User: What surface does this nanobody cover on its target, a KTSC domain-containing protein from the Rhizobium/Agrobacterium group?

Target: MVASDAGENRRLELKPLKSTLIEAIAYDRDSRRLTVYFMDGHVGQFLHVPEGVVLGLELAASPGSFYVSEIRDKYERA

Starting nanobody: QVQLQESGGGLVQAGGSLRLSCAASGSLGSNNVMGWYRQAPGKEREFVAGINIGRRTKYADSVKGRFTISRDNDTVYLQMNSLKPEDTAVYYCAAFLLPLATGELGADYWGQGTQVTVSS

Computed backbone of the complex, before any changes:
Amino acid sequence: MVASDAGENRRLELKPLKSTLIEAIAYDRDSRRLTVYFMDGHVGQFLHVPEGVVLGLELAASPGSFYVSEIRDKYERA
Amino acid sequence: QVQLQESGGGLVQAGGSLRLSCAASGSLGSNNVMGWYRQAPGKEREFVAGINIGRRTKYADSVKGRFTISRDNDTVYLQMNSLKPEDTAVYYCAAFLLPLATGELGADYWGQGTQVTVSS
Repeated sequence: MVASDAGENRRLELKPLKSTLIEAIAYDRDSRRLTVYFMDGHVGQFLHVPEGVVLGLELAASPGSFYVSEIRDKYERA
Repeated sequence: QVQLQESGGGLVQAGGSLRLSCAASGSLGSNNVMGWYRQAPGKEREFVAGINIGRRTKYADSVKGRFTISRDNDTVYLQMNSLKPEDTAVYYCAAFLLPLATGELGADYWGQGTQVTVSS
């Protein structure tokens, strides 16, 4: 995953997950925007995601299952 | 509805230890995450540690190896060892309810905070 670095004003950390569906995520607390980088190369952006949901995803035993049940169809896409 | 109350903060010398506790006033249900955040003056609130129902844990890099989060039902603890002046902050307990059914959104609860001051 190529992340913008030196030329940008954002400081979003890319967080890898152990999942057959999700490669990594990035979360912006200020905008409450969650970016999900899928293993197939697709990228999804979700709006108004509470910090606690993102923490739940990071702590889940199966991040893929958590995403399907708690994120995919519950938050507006960008 | 649910109230979180932190305790255990105080003044401690660098190198010392403190144990924070946070109890919920009611049930947090069957699917939740509890955690600790902290905020130093003039800084943004930052994540410290989190723990889910299955007791999986996550720590901020700045506290790994020094802090340990644990839970007993709806009470969460933070054991803070090898404290540094940089750990000085108000520590907030948080609980994040994660409904299992599709279509329901989670709920966030925060405590009022407990001051931890580490003197050099």

Model: It covers a largely helical face, where the target's Gly52, Val53, Leu55, Leu59 and Phe66 form a nonpolar patch bordered by charged residues such as Glu51, Glu58 and Glu70. Numbering is sequential along each chain, not an antibody scheme. All structures and binding effects here are computed, not measured. Each variant is compared with the template, the best design so far.

User: Does Lys58Asn, in CDR2, leave the binder's affinity intact?

Model: No, predicted affinity drops. Lys58 lies against the target's Glu58 and forms a salt bridge with it, despite the like charge of target Lys15 nearby. Asparagine is shorter and neutral, so losing that pairing is a plausible cause, though the variant's pose is too uncertain to check.

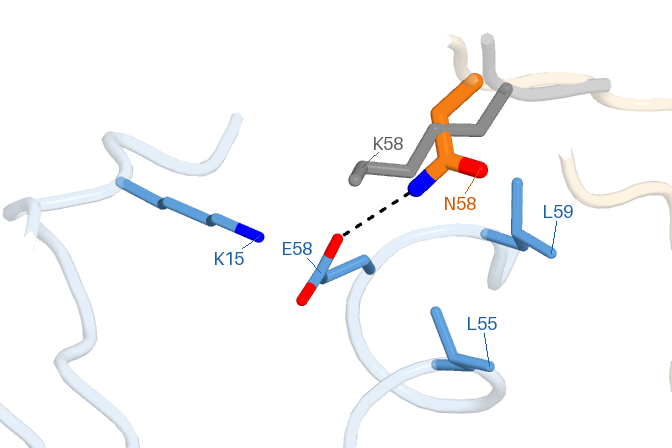
Lys58Asn beside target Lys15, Leu55, Glu58 and Leu59, with the old side chain gray, the new one orange and target residues blue. Here and below, any dashes link polar atoms that lie close in one sampled model; some don't hold up in repeat predictions, and the text doesn't count them.

User: What's Leu98Thr, in CDR3, likely to do to binding?

Model: Likely diminish it. Leu98 nestles against the target's Val53 and Phe66. No reliable placement emerges for the variant, but smaller, more polar threonine probably covers these greasy side chains poorly.

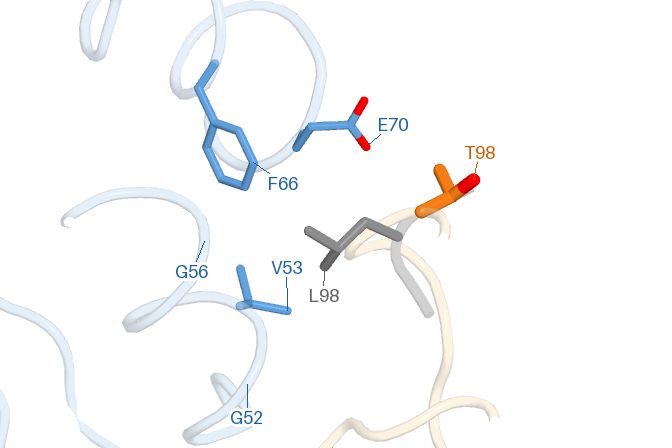
Leu98Thr with target Val53, Phe66 and their neighbours.

User: Imagine a version differing from the template only by Lys58Gly, Thr102Arg and Leu105Phe. How would its affinity compare?

Model: Much lower, the predictions say. Glycine cannot keep the salt bridge to target Glu58. In CDR3, Thr102 grazes target Lys74, which might repel an arginine, and Leu105 rests on target Tyr75. With simultaneous substitutions and no dependable pose, the blame cannot be apportioned.

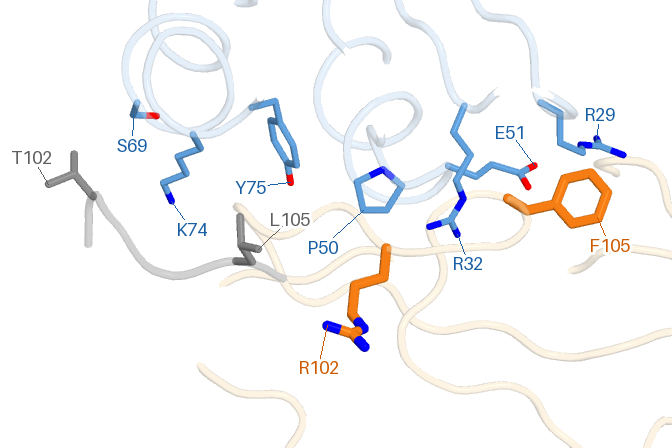
Leu105Phe and Thr102Arg, overlaid on the template's pose, near target Arg32, Lys74 and Tyr75.

User: How would you characterise the impact of Val33Trp, in CDR1, on the bound state?

Model: The modelled bound state is strongly destabilised. Val33 sits against the target's Leu55 and Leu59. Tryptophan is also hydrophobic but may simply be too large here, although the variant has no trustworthy pose to show a clash.

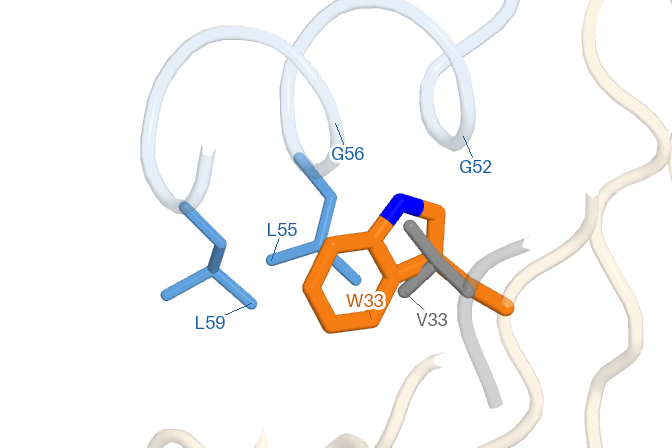
Val33Trp beside target Gly52, Leu55, Gly56 and Leu59.

User: Does affinity survive Gly50Val in CDR2?

Model: Yes, predicted affinity is intact. Gly50 only brushes target Leu59, whereas valine meets both Leu55 and Leu59, and the binder's Pro99 gains contact with target Val53. However, framework Tyr37 and Phe47 stop packing against target Glu51 and Leu55, respectively. Gains and losses seem to cancel, and the template keeps glycine.

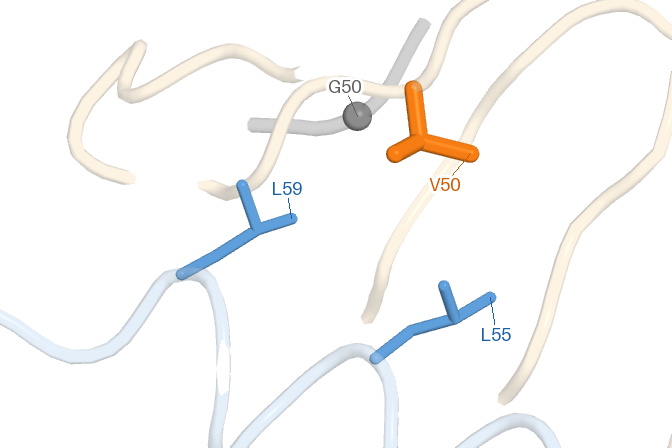
Gly50Val next to target Leu55 and Leu59.

User: What should Leu98Asp do to binding?

Model: Probably weaken it. Aspartate gives up leucine's contacts with target Val53 and Phe66 and puts a negative charge near target Glu70. The binder's Leu105 also leaves target Tyr75. Taken with the threonine result, this suggests position 98 needs nonpolar bulk.

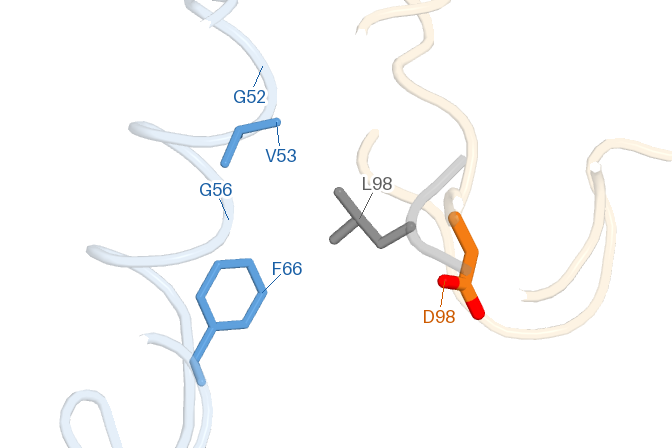
Leu98Asp facing target Gly52, Val53, Gly56 and Phe66.

User: Suppose only Lys58Trp separates a variant from the template. How does its affinity compare?

Model: It is predicted to be far lower. A bulky, uncharged ring cannot replace lysine's salt bridge to target Glu58 and may be hard to accommodate. That remains an inference, since the variant cannot be placed with confidence.

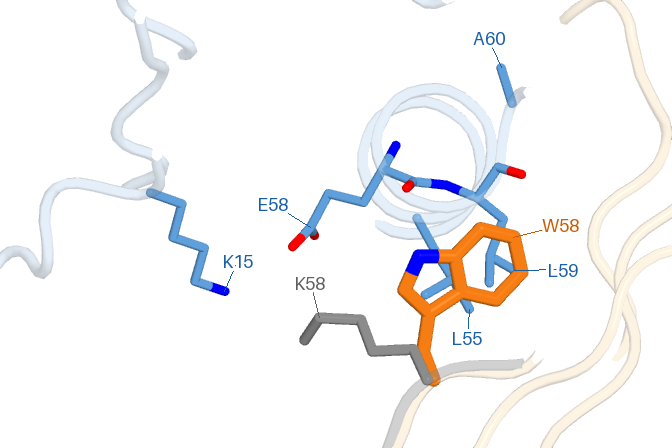
Lys58Trp, overlaid on the template's pose, near target Lys15, Glu58 and Leu59.

User: How do Lys58Asn, Phe96Gln and Leu98Met together affect the bound state?

Model: They destabilise it greatly in the prediction. The substitutions replace the partner of target Glu58, the CDR3 ring lying on target Gly52 and Leu55, and the leucine against target Val53 and Phe66. Lys58Asn is already unfavourable alone, and the others may add to the damage, but their separate effects and the new contacts are unknown.

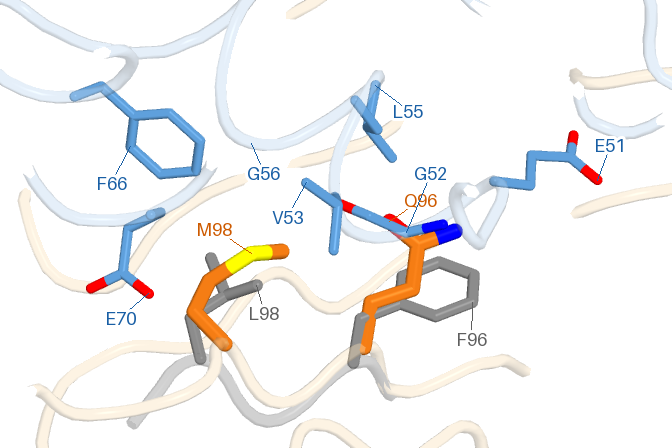
Leu98Met and Phe96Gln, overlaid on the template's pose, with target Gly52, Val53, Leu55 and Phe66.

User: Do Arg55Gly, Phe96His and Gly103Asp leave affinity intact?

Model: Predicted affinity actually increases, making this the new template. Binder position 55, in CDR2, has no lasting target contact before or after. His96 keeps phenylalanine's contact with target Gly52 but not Leu55, and Asp103, like the glycine, just skims target Lys74.

Elsewhere, the binder's Pro99 now meets target Glu70 and Lys74, and its Gly106 makes a backbone hydrogen bond to target Tyr75, while Tyr37 loses its hydrogen bond to target Glu51. CDR3 may be settling more favourably, but no single substitution can be credited.

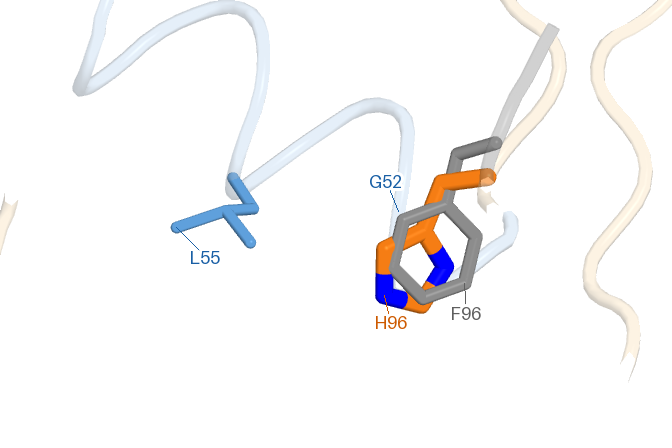
Phe96His against target Gly52 and Leu55.

User: What's Lys58Arg likely to do to binding?

Model: Likely diminish it sharply, even though the salt bridge to target Glu58 survives. Arginine now presses against the positively charged target Lys15, and the binder's Asp61 comes near the negatively charged target Glu13. In CDR3, Leu98 loses target Val53 and Gly106 loses its bond to target Tyr75. Charge alone appears insufficient: lysine's slimmer tip may be what fits here.

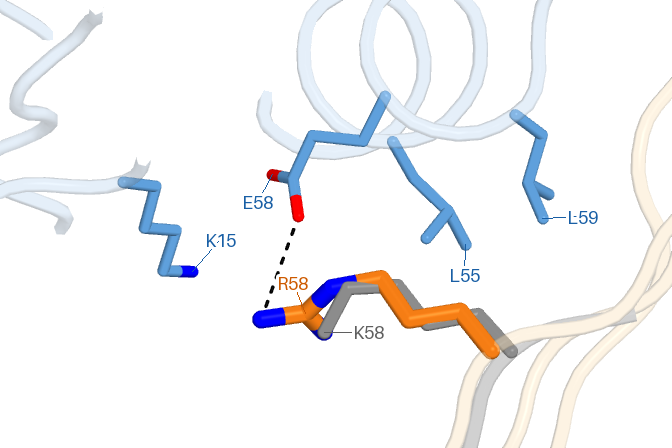
Lys58Arg with target Lys15, Leu55, Glu58 and Leu59.

User: Picture the template with just Leu100Pro in CDR3. How would its affinity compare?

Model: Higher, by prediction, so it becomes the template. Leu100 hardly reaches target Glu70 and Lys74, whereas proline sits against target Pro50 and Val53 as the binder shifts position. Tyr37 regains its hydrogen bond to target Glu51. Framework Arg45 loses its salt bridge to that glutamate but also escapes the like charge of target Arg29, and Pro99 leaves target Glu70. The compact ring may both stiffen the loop and suit this nonpolar spot.

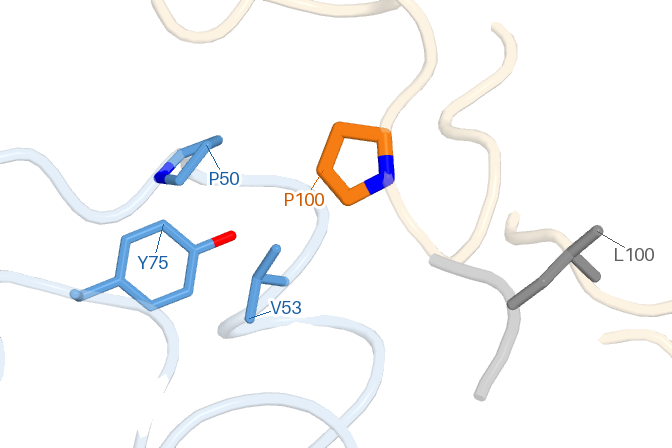
Leu100Pro with target Pro50, Val53 and Tyr75, the previous binder overlaid on the new pose.

User: How would you characterise the impact of Ala101Pro on the bound state?

Model: The computed bound state is essentially unaltered. Neither residue at this CDR3 position engages the target consistently, and the loss of Tyr37's packing against target Glu51 seems to matter little. The template retains alanine.

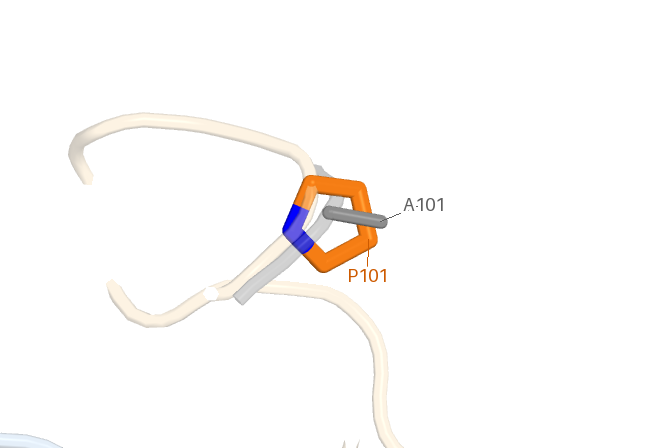
Ala101Pro, with no target residue close enough to draw.

User: Does Leu105Phe on its own preserve affinity?

Model: Yes, expected affinity is about the same. In the current pose Leu105 leans on target Arg32, and phenylalanine reaches target Arg29 as well. The extra contact brings no evident benefit, so leucine stays.

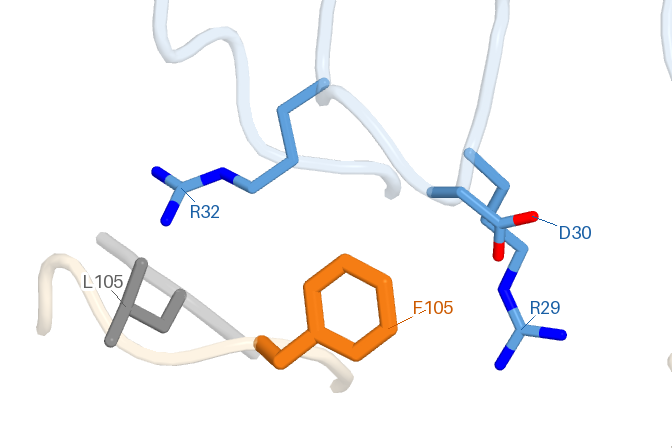
Leu105Phe near target Arg29, Asp30 and Arg32.

User: What's Glu104Val, in CDR3, likely to do to binding?

Model: Likely nothing. Glutamate has no persistent partner on the target, and valine only grazes target Arg32 and Pro50. Little is lost or gained, and the template is unchanged.

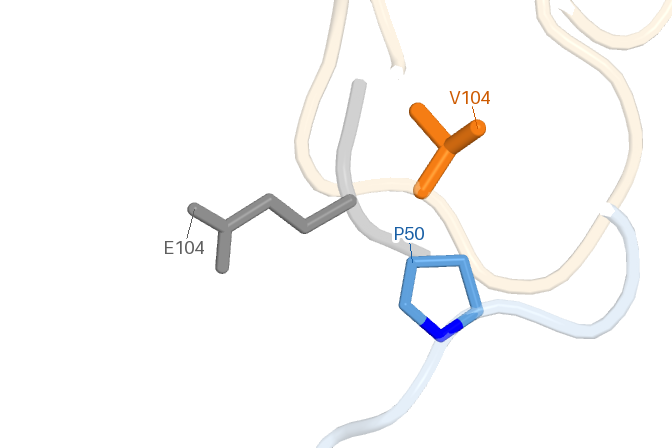
Glu104Val beside target Pro50.

User: Imagine His96Ala as the only difference from the template. How would affinity compare?

Model: It is predicted to be lower. In this template His96 covers both Gly52 and Leu55 of the target, while alanine reaches only Gly52. Glycine leaves room on a helix surface, and a ring probably fills it better than a methyl group does. Histidine stays.

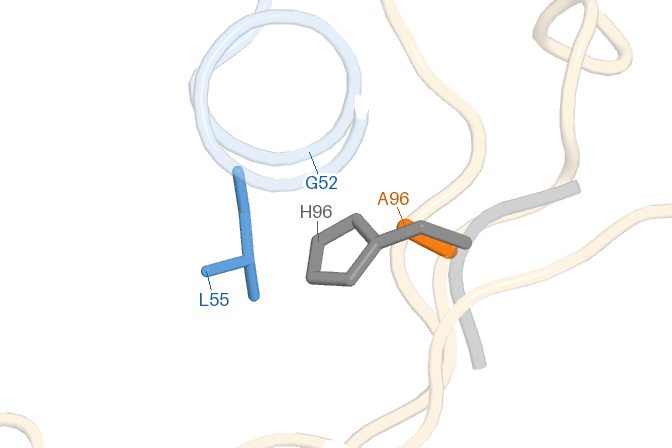
His96Ala opposite target Gly52 and Leu55.

User: What impact does Leu105Pro have on the bound state?

Model: The modelled bound state is stabilised, and the substitution is kept. Leucine lies against target Arg32, which proline scarcely touches, so the contacts do not explain the gain. Proline may instead hold CDR3 in a favourable shape.

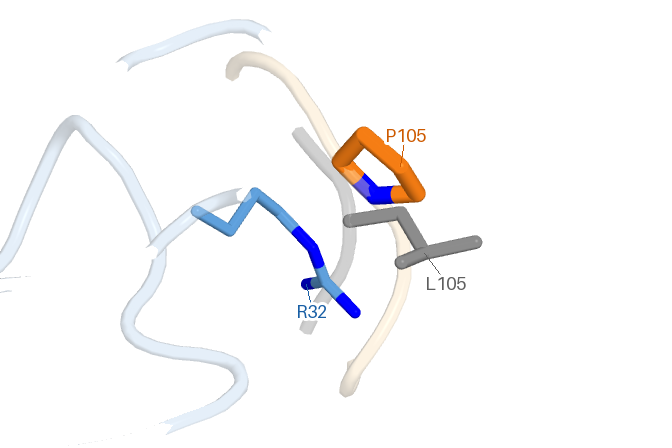
Leu105Pro next to target Arg32.

User: Which design is best overall?

Model: That last variant, which carries Arg55Gly, Phe96His, Leu100Pro, Gly103Asp and Leu105Pro. It is predicted to bind far better than the starting nanobody, though confidence in its interface is only moderate.

Final nanobody: QVQLQESGGGLVQAGGSLRLSCAASGSLGSNNVMGWYRQAPGKEREFVAGINIGGRTKYADSVKGRFTISRDNDTVYLQMNSLKPEDTAVYYCAAHLLPPATDEPGADYWGQGTQVTVSS

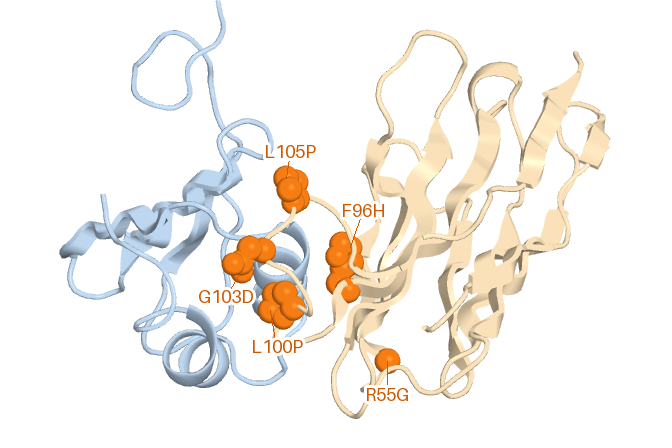
The final complex, with the target pale blue, the binder pale orange and side chains that differ from the start as orange spheres.

User: What does this target want from a binder?

Model: The predictions favour close-fitting cover for its nonpolar patch. That means a compact hydrophobic residue like Val33 against target Leu55 and Leu59, a ring like His96 over target Gly52 and Leu55, Leu98 against target Val53 and Phe66, and Pro100 against target Pro50 and Val53. At the charged border they favour lysine at binder position 58, paired with target Glu58. Proline is preferred at 105, perhaps for loop shape.

Other binder residues support the modelled interface but are never varied: Tyr37 bonds to target Glu51, Phe47 rests on target Leu55, Arg45 makes a backbone hydrogen bond to target Arg29, and Asn52 and Arg56 bond to the backbone of target Leu59.

The predictions argue against tryptophan at binder position 33, alanine at 96, small polar or acidic residues at 98, and the replacements tried at 58, even arginine. Extra bulk at 50 or 105 and the substitutions tried at 101 and 104 offer no expected gain.